The target is a DUF1330 domain-containing protein from Betaproteobacteria.

Target sequence: MPAYIVVDTVIKNEAEMEQYKLRAKPLVEKFGGQYLARGGQLVVKEHKLWSPTRIVLLRFDSVKQAEDFYESVEYQELLPVSRKAADRTFLIVEGIE

Starting nanobody, with residues numbered sequentially along the chain: EVQLVESGGGLVQAGGSLRLFCAASGFILSDGLMAWLRQAPGKRREWVALINRHGRTSYADSVKDRFTISRDNAKNTVSLQMNSLKPEDTAIYFCARLVNYEEWLWGQGTQVTVSS

Co-folded model of the target and the binder:
Amino acid sequence: MPAYIVVDTVIKNEAEMEQYKLRAKPLVEKFGGQYLARGGQLVVKEHKLWSPTRIVLLRFDSVKQAEDFYESVEYQELLPVSRKAADRTFLIVEGIE
Amino acid sequence: EVQLVESGGGLVQAGGSLRLFCAASGFILSDGLMAWLRQAPGKRREWVALINRHGRTSYADSVKDRFTISRDNAKNTVSLQMNSLKPEDTAIYFCARLVNYEEWLWGQGTQVTVSS
Repeated sequence: MPAYIVVDTVIKNEAEMEQYKLRAKPLVEKFGGQYLARGGQLVVKEHKLWSPTRIVLLRFDSVKQAEDFYESVEYQELLPVSRKAADRTFLIVEGIE
Repeated sequence: EVQLVESGGGLVQAGGSLRLFCAASGFILSDGLMAWLRQAPGKRREWVALINRHGRTSYADSVKDRFTISRDNAKNTVSLQMNSLKPEDTAIYFCARLVNYEEWLWGQGTQVTVSS
């Protein structure tokens, strides 16, 4: 079963966000991840649960692979850069296909 | 009470080996992310090794191929085997557990000193 990482971000610092983006992409790919959306046009129809602003969507082959990415030394070292750059919701959901 | 207790630190000559242990009390450590970090004098705390609930390990580049993190579920412990030690590995080593989203439970640390 594939897995999807959904990230919603509110950018606080554009320069830090660019540094995060440059370092995050090769790490995502190293763990077998694939960007399906990366801050493209977002059309919000309803928002009673949360009000998303910028969505990144990643595909992994499994929840295990998505967790291996997030829980790597390299990604944990990158988290302080992410925290300076943005506030975010980051979640992993098992997909159908 | 929930605790992490490190042991196995000490003084060792360069090129030597040392094994650190981290024992958990009050919880089962196999269900989550466990880590070793270190802090040298005057430096920030840095990640050394991680082991996640699936058993996947990850290492800092500076220790890759020399250090091995492992988990013993029967003993409820995590260990760090440190081989080919260098003076640069001198630090206080901390065991840590992710307990809630981005919150970490820390041990008290154990000193490792590598003499040249």

All structures and binding outcomes below come from computation, and none has been measured.

The first variant, Arg56Leu in the nanobody's CDR2, is predicted to weaken binding sharply. In the starting design, Arg56 lies against the target's Asp68 and forms a salt bridge with it. With leucine there, the model finds no reliable way to place the binder. A plausible reason is that a hydrocarbon side chain covers a charged carboxylate while offering it no polar partner. The starting sequence remains the working design.

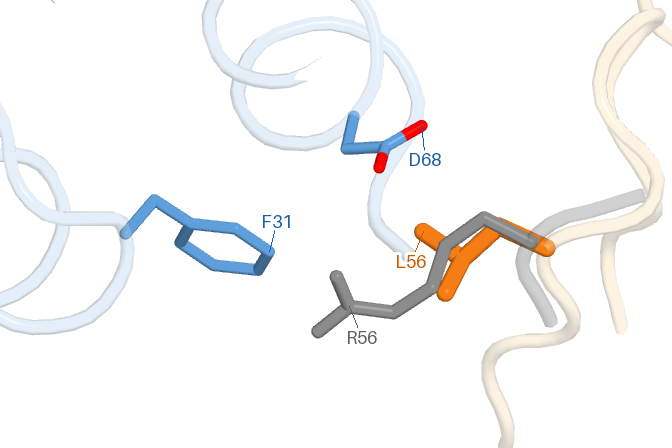
Arg56Leu beside target Phe31 and Asp68, with the old side chain in gray, the new one in orange and target residues in blue. The close-ups each come from a single predicted structure, whose polar contacts are dashed; only those that persist from model to model count as bonds in the text.

Leu50Ile+Arg56Asp, both in CDR2, is expected to be a much weaker binder. Leu50 rests on the target's Ser72, Val73 and Gln76, and isoleucine moves its branch closer to the backbone, which may spoil that fit. Aspartate at 56 would face the like charge of target Asp68. No convincing complex emerges, and either mutation could be responsible.

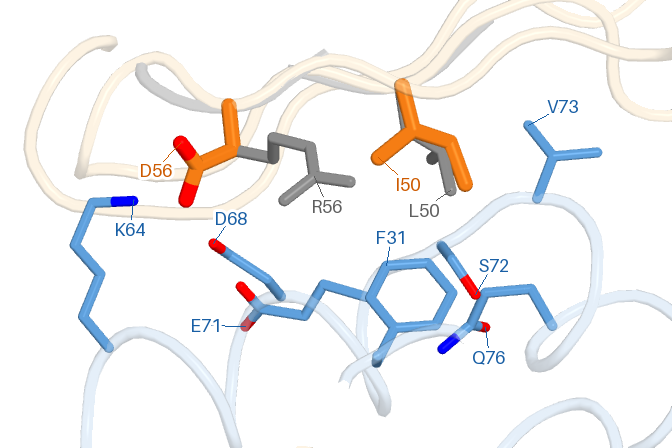
Leu50Ile+Arg56Asp superimposed on the earlier pose, near target Lys64, Asp68, Ser72, Val73 and Gln76.

With Met34Thr in CDR1, computed binding goes up. Neither methionine nor threonine makes a lasting contact with the target, so the contacts do not explain the gain. This position usually points into a nanobody's core, and an indirect effect on the loop is possible. Thr34 joins the working design.

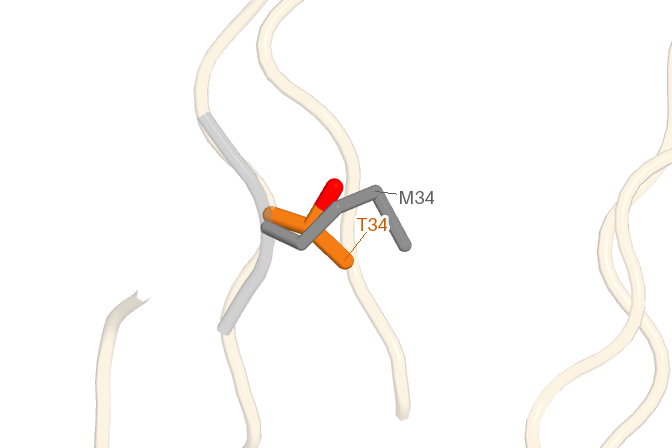
Met34Thr, with no target residue near enough to be drawn.

Tyr59Leu+Glu102Gly comes out behind in the prediction. Position 59, in CDR2, only grazes target Val73 with either side chain. The clearer change is in CDR3, where Glu102 forms a salt bridge with target Arg83 and glycine hardly reaches it. Losing that charge pair is a likely cost, though the two mutations are not tested separately.

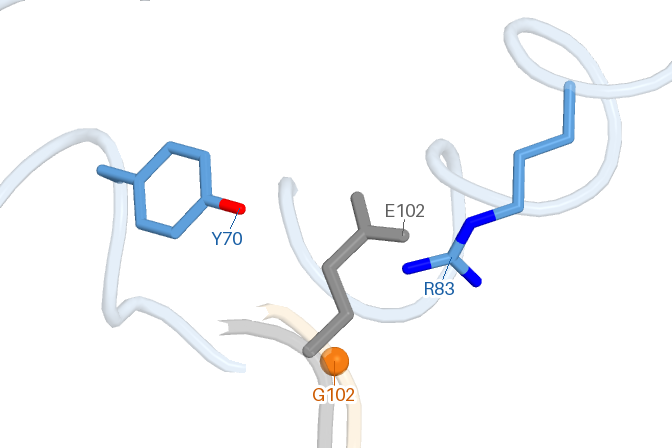
Glu102Gly near target Tyr70 and Arg83.

For Ser58Lys+Tyr59Asp, the predicted effect is strongly negative. Ser58 of CDR2 nestles against the target's Ser72 and Val73, and it hydrogen-bonds to both the Val73 backbone and Glu74. Lysine is probably too long for this niche, while aspartate at 59 brings a charge close to the nonpolar Val73. The binding mode becomes uncertain, so neither explanation can be checked against new contacts.

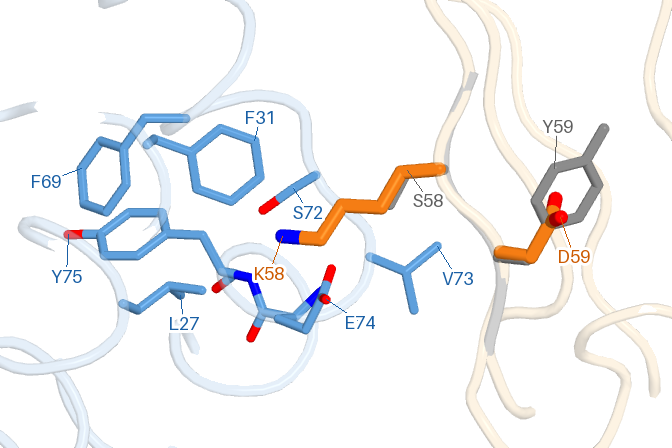
Ser58Lys+Tyr59Asp overlaid on the earlier pose, near target Ser72, Val73 and Glu74.

Arg53Lys, also in CDR2, leaves predicted binding essentially unchanged. Arginine forms a salt bridge with target Glu67, and lysine does the same. The site seems to accept either long, positively charged side chain. The working design keeps Arg53.

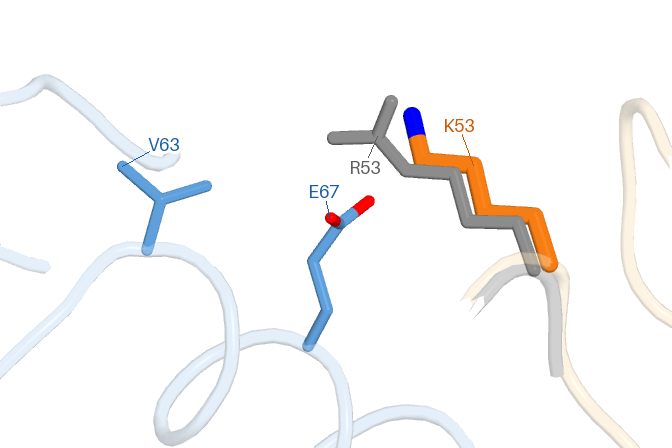
Arg53Lys next to target Val63 and Glu67.

Computed binding drops steeply with Ser58Gly+Glu102Asp, and the binder has no well-defined position on the target. Glycine removes the hydroxyl from a residue that hydrogen-bonds to target Val73 and Glu74, and it makes the backbone more flexible. Aspartate keeps the negative charge facing target Arg83, with a shorter reach. The serine looks like the greater loss, but that is an inference from chemistry.

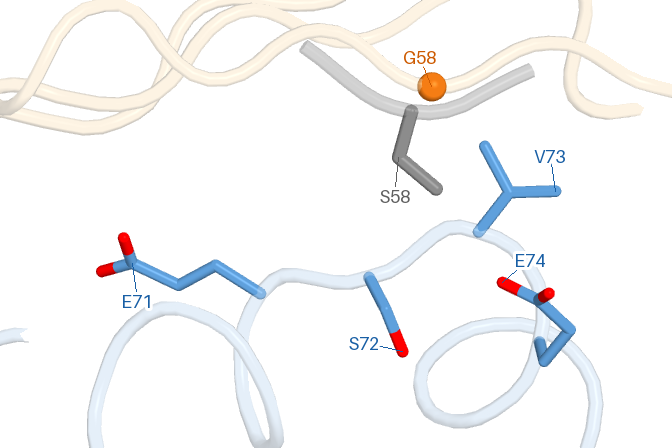
Ser58Gly beside target Glu71, Ser72, Val73 and Glu74.

Leu33Ser in CDR1 is predicted to weaken binding greatly. Leu33 leans on target Glu71, a reminder that glutamate has a short hydrocarbon stretch against which a nonpolar residue can sit. Serine is small and polar and probably cannot provide that surface. The model no longer settles on a complex.

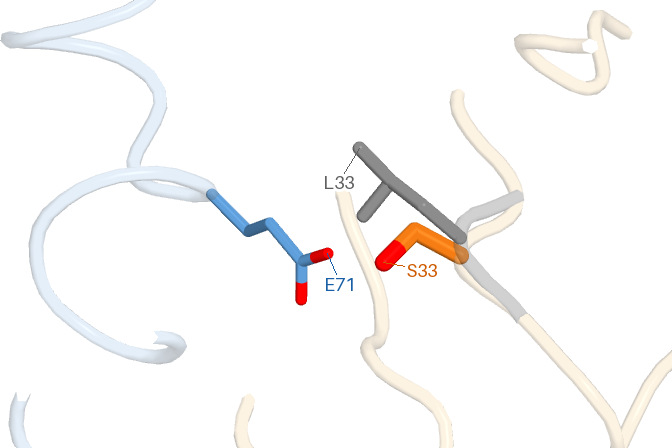
Leu33Ser placed on the earlier pose, next to target Glu71.

Arg56Ile falls far behind in the prediction. In the working design, Arg56 pairs with target Asp68 but also lies close to the like charge of target Lys64. Isoleucine would remove that repulsion, yet it yields no trustworthy pose. As with leucine, a purely nonpolar side chain seems ill suited to a spot flanked by two charges.

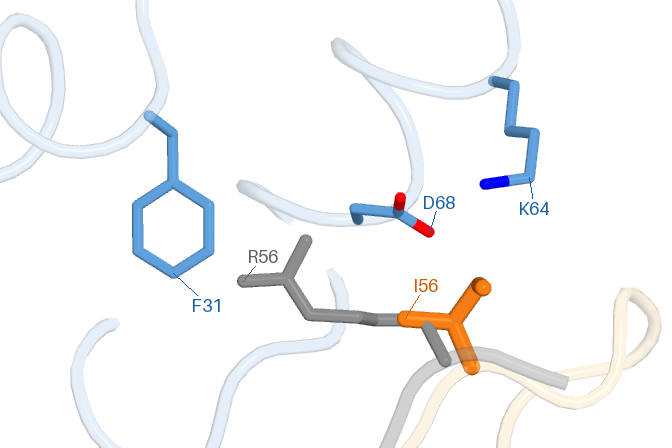
Arg56Ile near target Phe31, Lys64 and Asp68.

Arg56Lys+Tyr59Phe is expected to be a stronger binder. Lysine still lies against target Asp68, but it shows neither the salt bridge nor the close approach to target Lys64. Phenylalanine brushes target Val73 just as tyrosine does. The salt bridge is therefore dispensable in the model, and easing the repulsion while staying polar may help, although Phe59 could also contribute. Both mutations enter the working design.

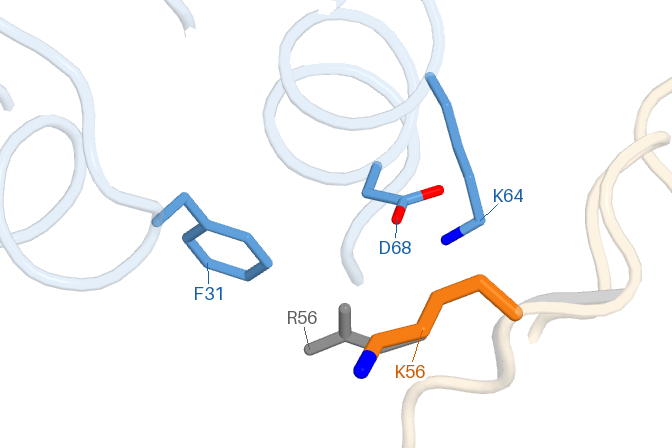
Arg56Lys near target Phe31, Lys64 and Asp68.

The predicted effect of Leu33Phe+Phe59Arg is heavily negative, with no dependable placement of the binder. A rigid aromatic ring may be too bulky where Leu33 meets target Glu71. Arginine, meanwhile, puts a long, charged side chain at a position that lightly touches target Val73. The damage cannot be assigned to one or the other.

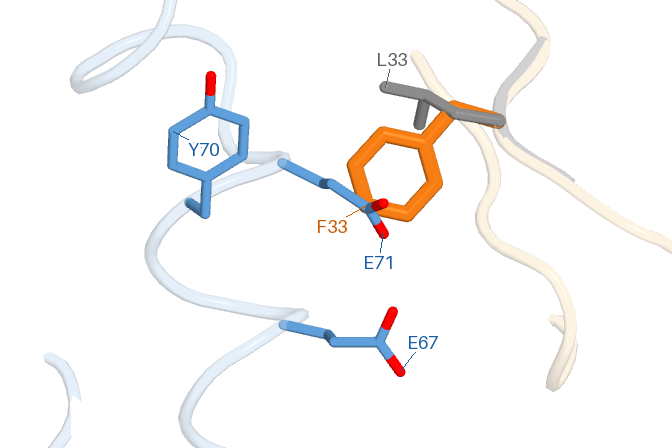
Leu33Phe superimposed on the earlier pose, near target Glu67, Tyr70 and Glu71.

Ile28Thr+Lys56Ser is predicted to strengthen binding. Position 28, in CDR1, has no persistent target contact before or after. At 56, lysine merely rests on target Asp68, whereas serine hydrogen-bonds to both Asp68 and Lys64. A neutral hydroxyl can donate and accept hydrogen bonds, so it can serve two oppositely charged neighbours without repelling either. This is the likelier source of the gain, although Thr28 may play a part. The working design takes on both mutations.

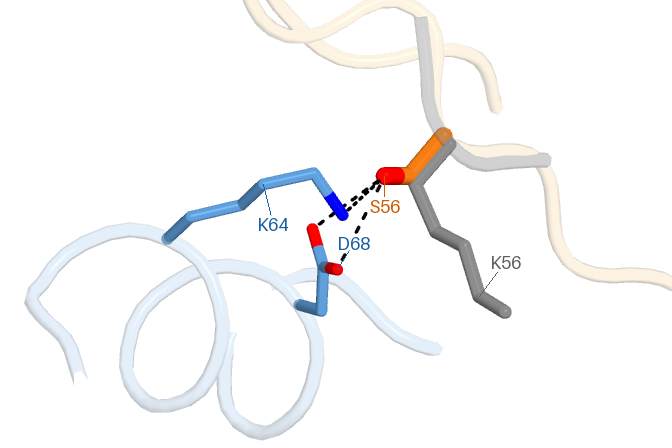
Lys56Ser with target Lys64 and Asp68.

His54Asn in CDR2 sends computed binding far down. His54 lies against target Lys64 and hydrogen-bonds to target Glu67. Asparagine can also form hydrogen bonds, but it is shorter and lacks the ring, so it may be unable to do both jobs. The resulting complex is too uncertain to read contacts from.

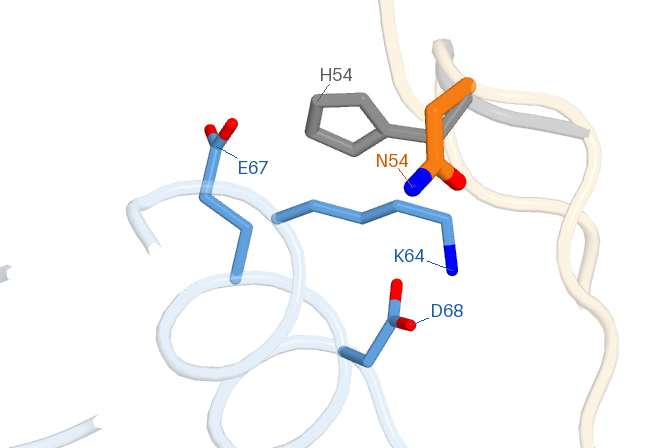
His54Asn overlaid on the earlier pose, near target Lys64, Glu67 and Asp68.

Asn52Pro is expected to be a far weaker binder. This CDR2 asparagine hydrogen-bonds to the target's Asp68 and Glu71 and also sits snugly against Glu71. Proline has no hydrogen-bond donor to offer these carboxylates, and its ring may distort the loop that carries Arg53 and His54. No credible binding arrangement is found.

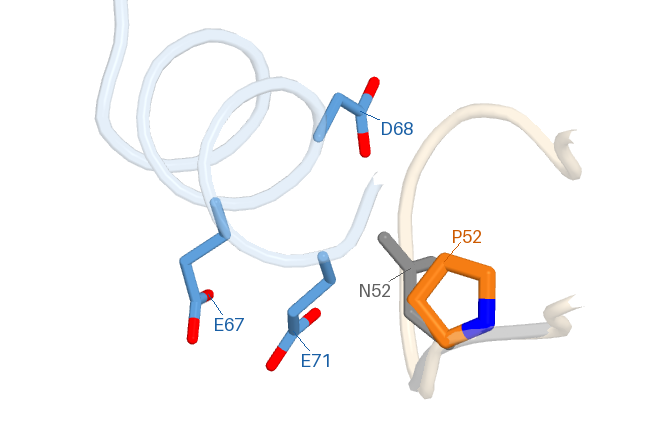
Asn52Pro placed on the earlier pose, near target Glu67, Asp68 and Glu71.

Leu33Gly+Glu102Asp comes out behind the working design in the prediction. Aspartate preserves the salt bridge to target Arg83, which supports the suspicion that Ser58Gly is the main problem in Ser58Gly+Glu102Asp. Glycine at 33 makes only faint contact with target Glu71, and the interface rearranges. The binder's Leu50 and Leu98 now press on Glu71, Leu50 leaves target Ser72 and Val73, and Asn52 loses its hydrogen bond to Glu71. The neighbouring leucines appear to fill in for Leu33 at the expense of other contacts. Why this variant suffers less than Leu33Ser is unclear, since the two also differ elsewhere.

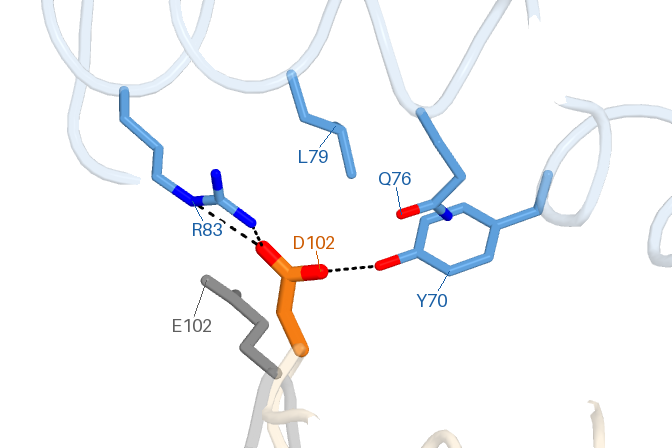
Glu102Asp near target Tyr70, Gln76, Leu79 and Arg83.

With Ser56Arg+Phe59Tyr, which restores two starting residues, the predicted effect is strongly negative. Arginine regains its contact and salt bridge with target Asp68, but it gives up serine's two hydrogen bonds and again crowds the positive charge of target Lys64. Tyrosine skims target Val73 as phenylalanine does. Thr28 is still present, so it cannot sustain the earlier gains by itself. The contacts point to position 56, though a contribution from 59 is not excluded.

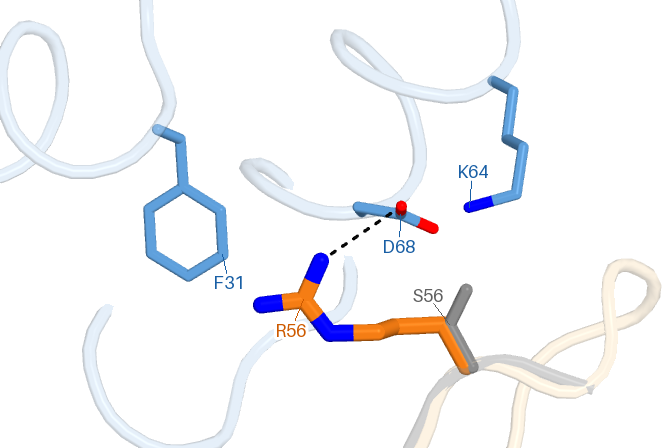
Ser56Arg near target Phe31, Lys64 and Asp68.

The best design overall is Ile28Thr+Met34Thr+Arg56Ser+Tyr59Phe. It is predicted to bind much more strongly than the starting nanobody, and its interface is modelled with confidence.

Final sequence: EVQLVESGGGLVQAGGSLRLFCAASGFTLSDGLTAWLRQAPGKRREWVALINRHGSTSFADSVKDRFTISRDNAKNTVSLQMNSLKPEDTAIYFCARLVNYEEWLWGQGTQVTVSS

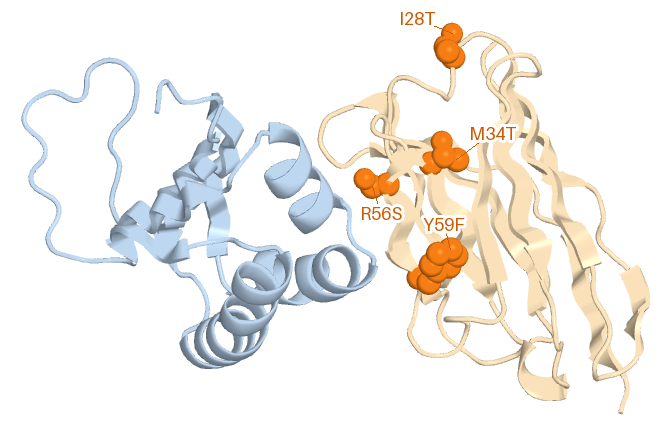
The whole final complex, with the target in pale blue, the binder in pale orange and the side chains that differ from the start as orange spheres.

On this largely helical, highly charged face of the target, the predictions favor a binder whose CDR2 supplies most of the polar contacts. They favor Asn52 as a hydrogen-bond partner for target Asp68 and Glu71, arginine or lysine at 53 for target Glu67, and histidine at 54 against target Lys64 and Glu67. Position 56 does best with a small, neutral hydroxyl linking target Lys64 and Asp68, and Ser58 suits the niche at target Ser72, Val73 and Glu74. In CDR3, an acidic residue at 102 pairs with target Arg83.

For nonpolar contact, the predictions favor keeping Leu33 on target Glu71 and Leu50 on target Ser72 and Val73. The framework residue Trp47, which is never varied, covers target Val73, Gln76 and Glu77. Thr34 helps for reasons the contacts do not reveal, while Thr28 and Phe59 are supported only in combination with other mutations.

The predictions disfavor leucine or isoleucine at 56, shrinking Leu33, proline at 52 and asparagine at 54. Paired mutations also argue, less firmly, against an acid at 56, a bulky ring at 33, replacing Ser58, a charge at 59 and removing the charge at 102. Where opposite target charges sit side by side, the predictions favor a side chain that suits both over a salt bridge to just one.